Biochemist: How does a small helical binder grip a surface that mixes greasy aromatic rings with charged arginines? That is the problem at this site on a VRR-NUC domain-containing protein from Mycobacteriales.

The target is: MDFAMRYDRWYRPWATLFGLGPKWTTIRVVDDILDVKHGWAFCIDVPLKDIKSARLICERPFALGVHPMGDAWLVNGSRHGIVELKFARPVTSKTAKLWAGTWAEVRCLYISLTEPDGFIGALKSRI

The starting minibinder is: SPRKAAMLIIHAIYMLALRYGIENGPENEEAKELAERIMEDASKIEKELRKLFAPEEAAEEAAEQ

Here is the predicted structure of the unmutated complex.
């Protein structure tokens, strides 16, 4: 199952210029794995059994793009439609293998989705 | 608009620093530290710009709803 990242209309051309547009962004659930790739900037594979919770949040993050915030990562094209994923244990991102250190372990992931309820439903049916 | 232009420029600086850190950081601790410092400073500036332009952003978000 493939899902689309939500992009603000003014940001989508800018993200595309940097190689972070929809063409290079995948949010996929296959074989009980959540695969999130956002261009060159972020890549993670999360076993669904390791997802502790998934919820749509009301808070609007301060920024767009890819932002490590300790053990939480914000990976978004919009400040709206933000799904919070909390993990039962730290998950190493593929991007973090290239960037050893504090940013290697992801405990919480924030992603903007075009259809957040459908995404959450798909995850909960398999958790 | 000057508001959108300022936000896009800060975003570009942040993302270019992130890319530099990804490409050079694993083999160069100084490059990693520089990238992290630039990203942190750009994030601080972005937060300040968003405060400065908050009334315009609130109006635009309301119009989108």
């Amino acid at each position: 199952m493939d899902f689309a990242m939500r992009y603000d209309r003014w940001y989508r051309p800018w993200a595309t210029l940097f190689g972070l547009g929809p063409k290079w962004t995948t949010i996929r659930v296959v074989d009980d794995i959540l695969d999130v790739k956002h261009g060159w900037a972020f890549c993670i594979d999360v076993p669904l059994k390791d997802i502790k919770s998934a919820r749509l949040i009301c808070e609007r993050p301060f920024a767009l793009g890819v932002h490590p915030m300790g053990d939480a990562w914000l990976v978004n094209g919009s400040r709206h439609g933000i799904v919070e994923l909390k993990f039962a244990r730290p998950v190493t991102s593929k991007t973090a293998k290239l960037w050893a250190g504090t940013w290697a372990e992801v405990r919480c992931l924030y992603i903007s989705l075009t259809e957040p309820d459908g995404f959450i439903g798909a995850l909960k049916s398999r958790i | 608009s000057p508001r959108k232009a300022a936000m896009l420029i800060i975003h570009a600086i942040y993302m270019l620093a992130l890319r530099y850190g990804i490409e050079n950081g694993p083999e160069n601790e100084e490059a990693k530290e520089l990238a992290e410092r630039i990203m942190e400073d750009a994030s601080k500036i972005e937060k300040e710009l968003r405060k400065l332009f908050a009334p315009e952003e609130a109006a635009e978000e309301a119009a989108e709803q």

Structural biologist: All structures and binding effects here are computed, and would need experiments to confirm them.

Biochemist: In the binder's first helix, M15 touches target W40 and V66. Is binding up, down or flat after M15I?

Structural biologist: Flat, as predicted, so the start remains our baseline. Isoleucine keeps target W40 and trades V66 for F18 and L20, apparently an even exchange of hydrophobic contacts.

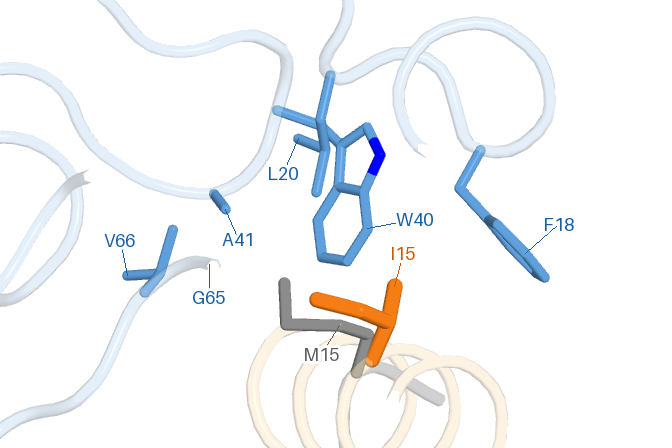
M15I, with the old side chain gray, the new one orange, and target residues including F18, W40 and V66 blue. The close-ups each come from a single predicted structure, whose polar contacts are dashed; the discussion ignores those that don't recur across predictions.

Biochemist: Binder L18 meets target W40, V66 and W99, and binder R19 lies against that same W40. Is L18T/R19L bad news?

Structural biologist: Yes, predicted binding falls. No reliable pose emerges, so lost hydrophobic packing is only a guess at the cause.

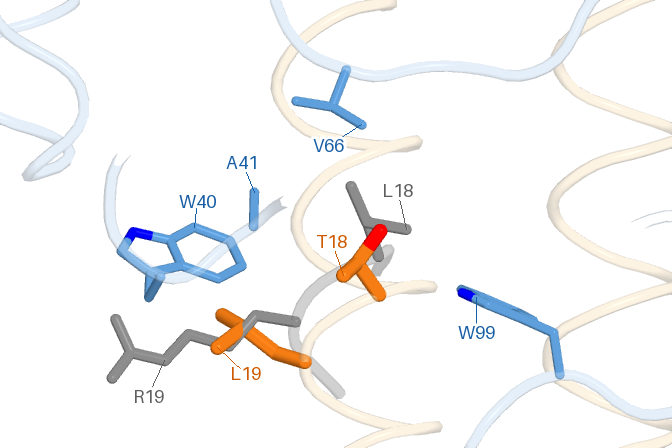
L18T/R19L near target W40, V66 and W99.

Biochemist: Binder H11 hydrogen-bonds to target Y11 and W14. True or false: H11Y/R19Q, which also alters the neighbor of target W40, would boost affinity.

Structural biologist: False; expected affinity drops, and the binder cannot be placed with confidence. Tyrosine may be too bulky, but either change could be responsible.

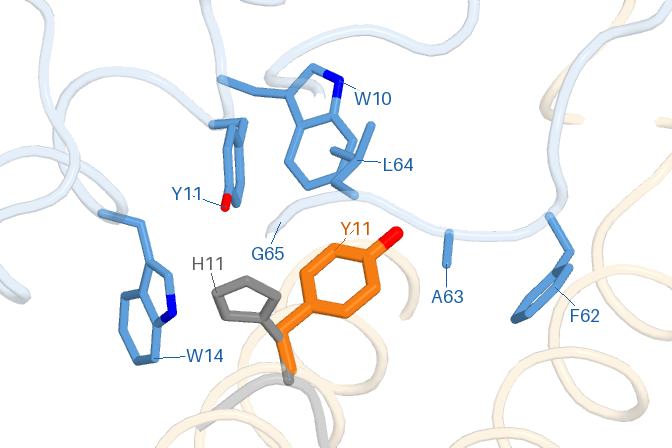
H11Y near target Y11, W14 and L64.

Biochemist: In the binder's second helix, E61 forms salt bridges with target R60 and R79. Explain what E61Y does.

Structural biologist: It leaves modelled binding about the same. Tyrosine rests against target R60 and H80, perhaps compensating for the lost charge pairs.

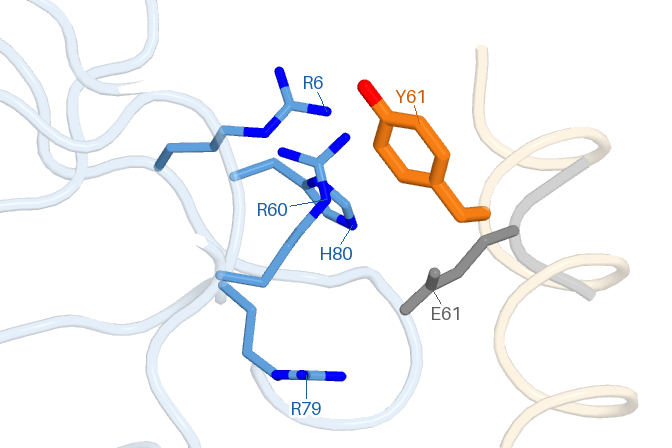
E61Y near target R60, R79 and H80.

Biochemist: L18M/P26L changes the leucine beside target W40, V66 and W99, plus a loop proline touching target L98. Up, down or flat?

Structural biologist: Predicted binding is flat. Methionine retains target W40 and V66 but loses W99, and the new leucine still reaches target L98. Both positions seem to tolerate another nonpolar residue.

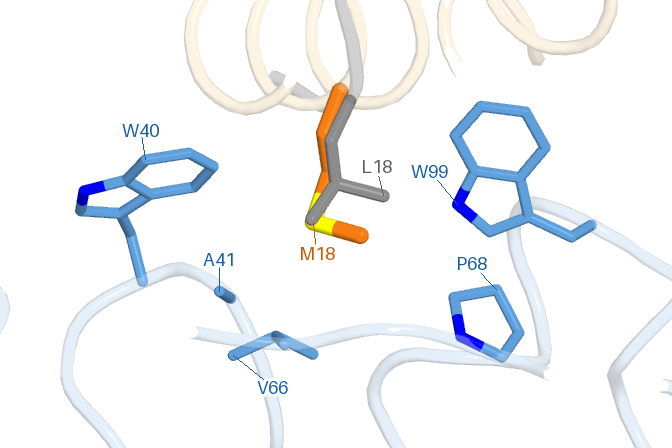
L18M near target W40, V66 and W99.

Biochemist: Is L18M/R19W bad news, given that both old residues contact target W40?

Structural biologist: Neither good nor bad, by the predictions. Both replacements still touch that ring, and the bigger side chain at binder position 19 finds no additional partner.

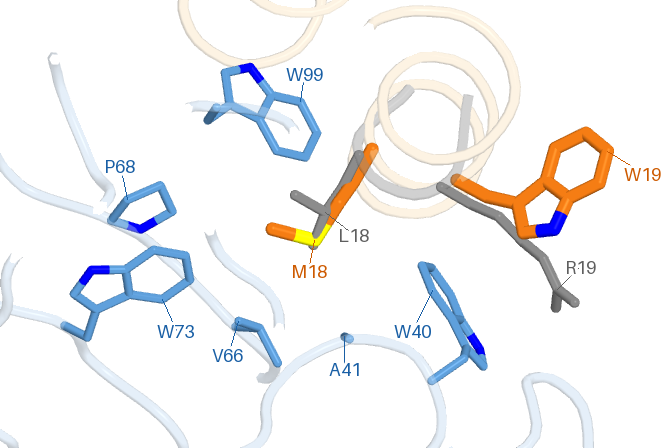
L18M/R19W near target W40, V66 and W73.

Biochemist: Binder G21, in the first helix, only grazes target W99. True or false: G21L would boost affinity.

Structural biologist: True, computed affinity rises, and this becomes the baseline. Leucine settles against target W99, probably burying more of the ring, and it also generally suits a helix better than glycine.

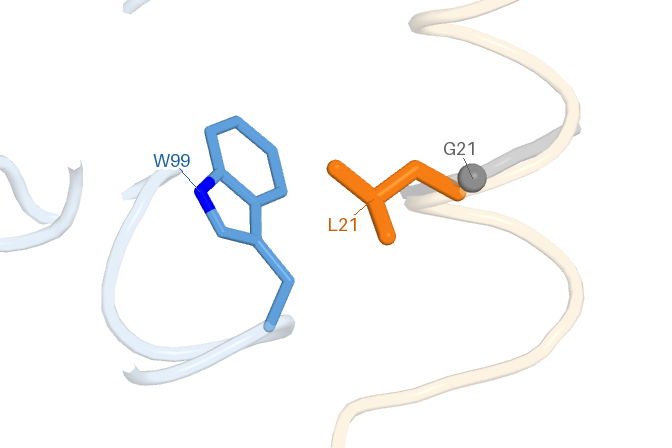
G21L beside target W99.

Biochemist: Binder M15 now sits among target F18, L20, W40, G65 and V66. What does M15Y do?

Structural biologist: It severely impairs predicted binding and leaves no dependable pose. A pocket that accepts methionine or isoleucine may have no room for a rigid ring with a polar tip.

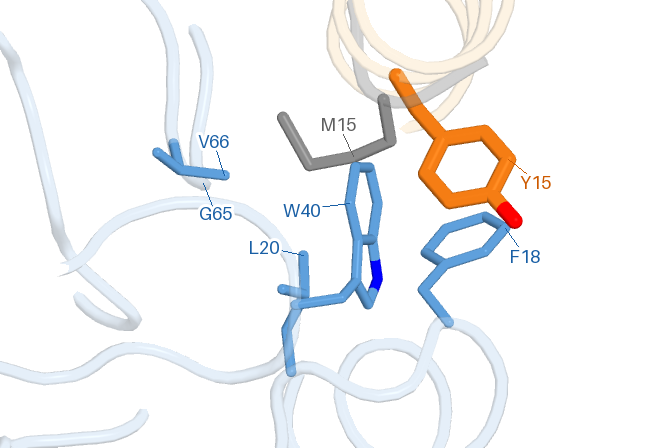
M15Y near target F18, L20, W40 and V66.

Biochemist: On the second helix, binder K32 skims target A100 and G101, while binder R50 touches target F62 and hydrogen-bonds to the target's R60 backbone. Which way does K32S/R50Q move binding?

Structural biologist: Down, in the model. Serine makes no stable contact, and glutamine keeps target F62 but loses the hydrogen bond, which may contribute.

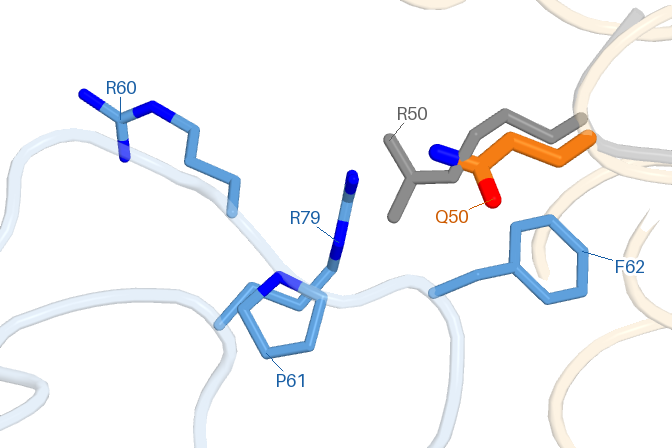
R50Q near target R60, F62 and R79.

Biochemist: Further along, binder F53 brushes target F62, and binder E64 pairs with target R60. Is F53L/E64Q bad news?

Structural biologist: Yes, predicted binding is far worse, with no trustworthy pose. Neutral glutamine cannot keep the salt bridge, though losing the phenylalanine might matter too.

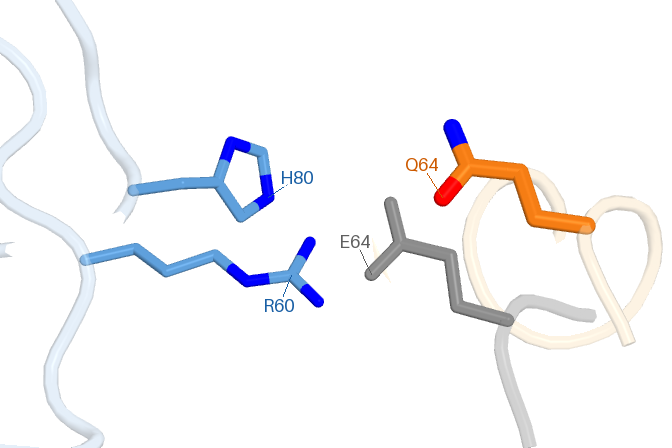
E64Q overlaid on the earlier design's pose, near target R60 and H80.

Biochemist: In the first helix, binder M7 contacts target W10, F62 and R79, and binder L21 covers target W99. True or false: M7I/L21R would raise affinity.

Structural biologist: False; modelled affinity falls. The binder shifts, isoleucine keeps only target W10, and arginine finds no steady partner. Reduced aromatic coverage is a plausible cause.

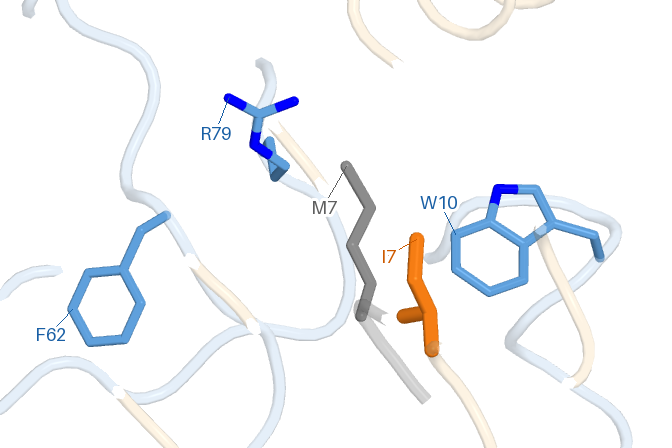
M7I near target W10, F62 and R79.

Biochemist: Binder K4 lies on target W10, and binder E36, in the other helix, on target W103. Explain the effect of K4R/E36K.

Structural biologist: It enhances predicted binding, and both changes join the baseline. Each residue keeps its tryptophan, and binder E60 gains a salt bridge to target R60. An electron-rich ring may prefer lysine to glutamate, although this design doesn't separate the changes.

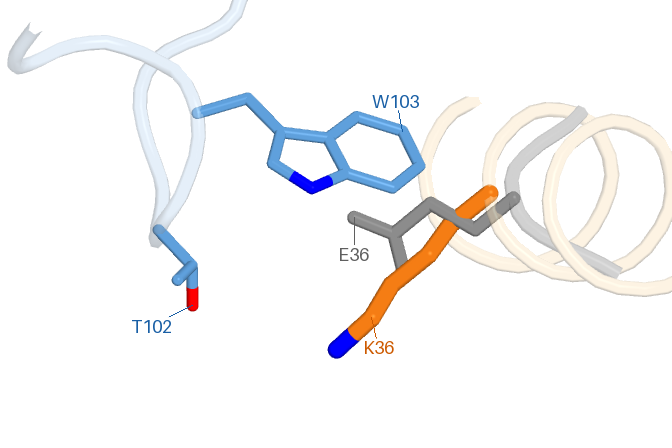
E36K near target T102 and W103.

Biochemist: Binder H11 hydrogen-bonds to target Y11 and W14 and touches F18 and L64; binder L21 still meets target W99. Up, down or flat after H11T/L21G?

Structural biologist: Up, as computed, giving a new baseline. Threonine fits against target Y11, W14 and L64 and hydrogen-bonds to the L64 backbone, while glycine hardly reaches target W99. Since leucine helped earlier, the small polar threonine may outweigh its loss.

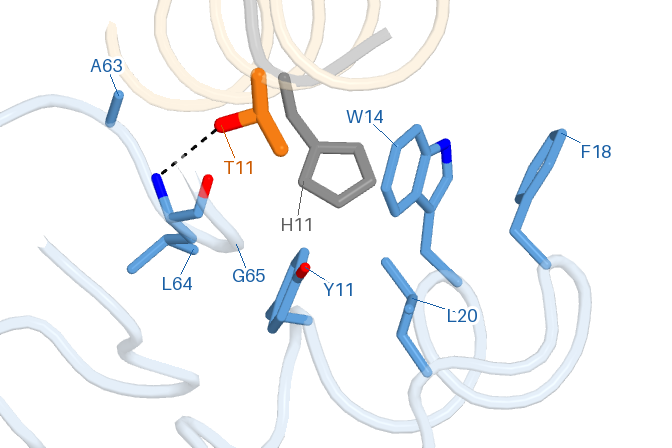
H11T near target Y11, W14 and L64.

Biochemist: Binder R50 bonds to the backbone of target R60, and binder E64 pairs with its side chain. Is R50K/E64I bad news?

Structural biologist: Yes, expected binding weakens. Lysine preserves the backbone bond and the contact with target F62, but isoleucine loses the salt bridge, making it the likelier cause.

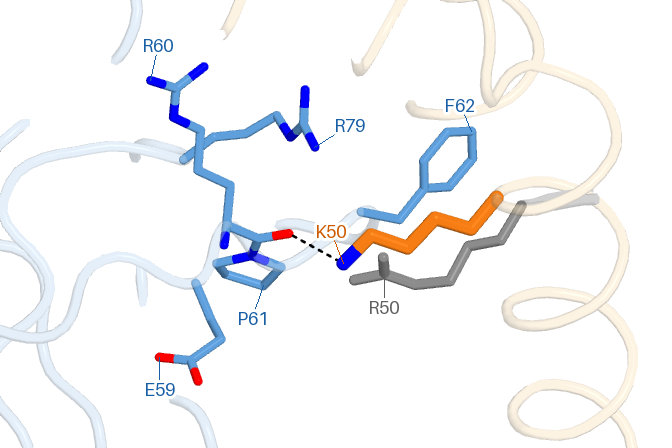
R50K near target R60, F62 and R79.

Biochemist: Binder R4 rests on target W10, and binder T11 bonds to the target's L64 backbone. True or false: R4V/T11M would improve affinity.

Structural biologist: False; predicted affinity drops sharply. Valine loses the tryptophan, and methionine touches target W10, Y11, A63 and L64 without that hydrogen bond. Either loss could matter.

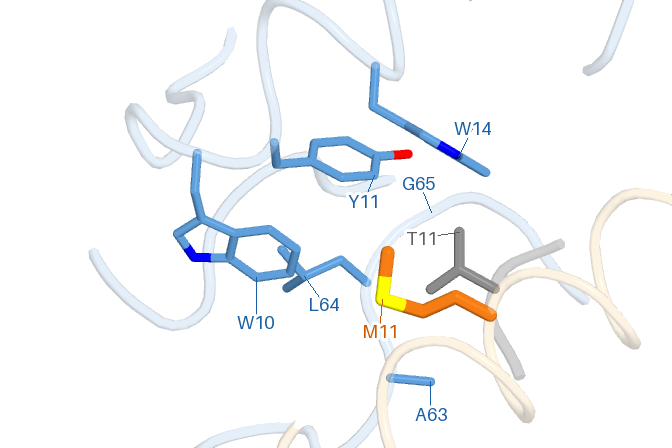
T11M near target W10, Y11, A63 and L64.

Biochemist: Binder A6, on the first helix, touches target F62, and binder E57, on the second, pairs with target R79. What does A6L/E57D do?

Structural biologist: It impairs modelled binding. Both contacts survive, but others go, including binder R50 with target F62 and binder E60 with target R60. A bulkier leucine or shorter acid may disturb its neighbors.

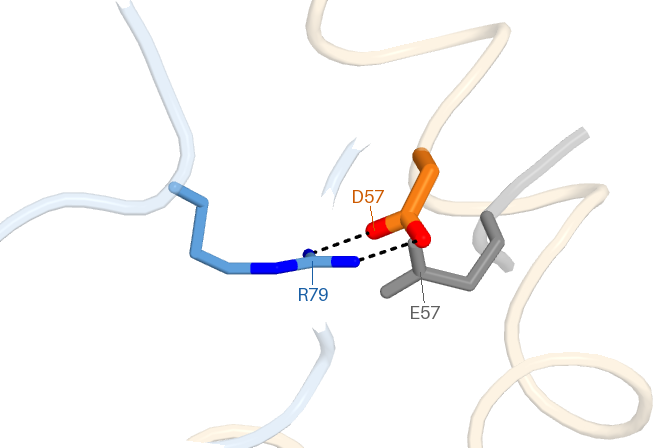
E57D beside target R79.

Biochemist: Binder A12 meets target W14, and binder E40, on the second helix, meets target W103. Up, down or flat after A12I/E40R?

Structural biologist: Up, by prediction, and both changes enter the baseline. Isoleucine reaches target F18, and arginine lies against target W103. Fuller hydrophobic packing and a cation beside the ring could each help.

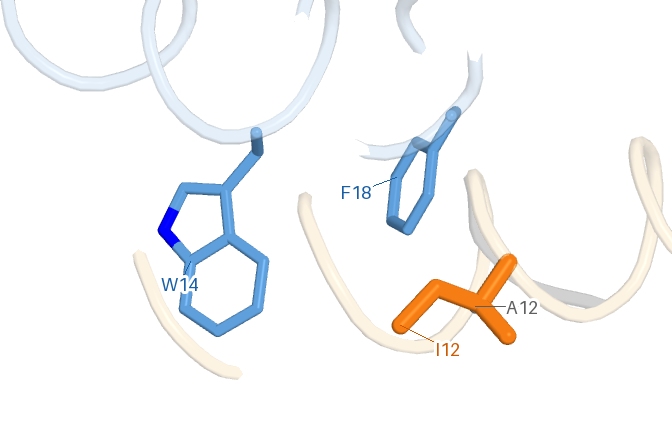
A12I near target W14 and F18.

Biochemist: Binder R4 still touches target W10. Is R4K bad news?

Structural biologist: No, computed binding stays about level, and the baseline keeps arginine. Lysine covers the same ring, which suggests that E36K supplied the earlier gain from K4R/E36K.

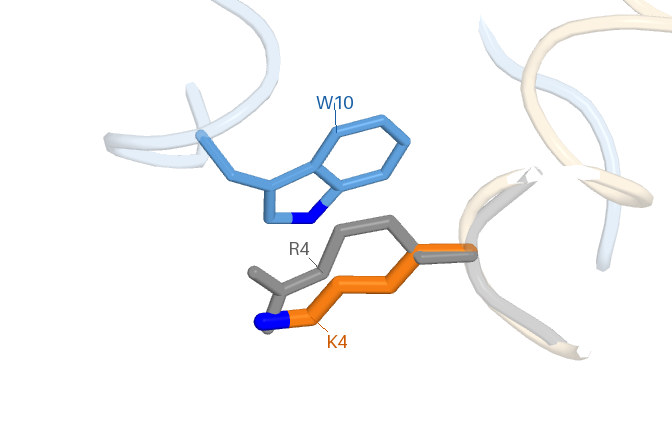
R4K beside target W10.

Biochemist: Which design comes out best overall?

Structural biologist: The one carrying K4R/H11T/A12I/E36K/E40R, which is predicted to bind far better than the start and has a confidently modelled interface.

Its sequence is: SPRRAAMLIITIIYMLALRYGIENGPENEEAKELAKRIMRDASKIEKELRKLFAPEEAAEEAAEQ

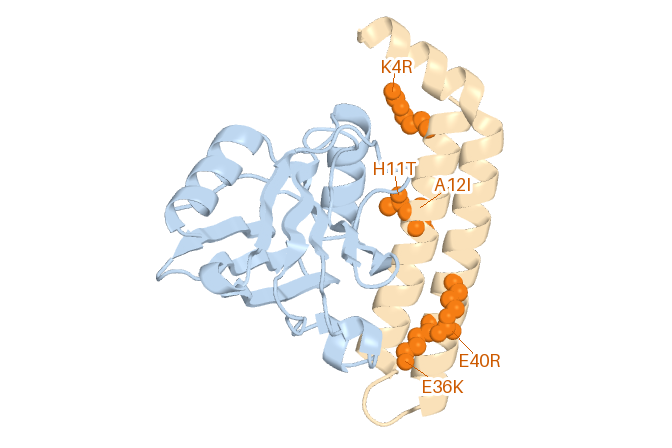
The final complex, with the target pale blue, the binder pale orange, and side chains that differ from the start as orange spheres.

Biochemist: So what does this target want from a binder?

Structural biologist: The predictions favor a nonpolar first-helix face, with binder M7, I12, M15 and L18 covering target W10, F62, F18, W40 and W99. Within that face, they favor a small hydrogen-bonding residue at position 11, reaching the target's L64 backbone. They also favor long cations beside tryptophans: binder position 4 at target W10, and positions 36 and 40 at target W103. At the charged edge, the best design pairs binder E57 and E64 with target R79 and R60, while binder R50 bonds to the target backbone.

They argue against tyrosine at binder position 15 and, less certainly because those changes come in pairs, against bulky residues at 11 or removing the acid at 64.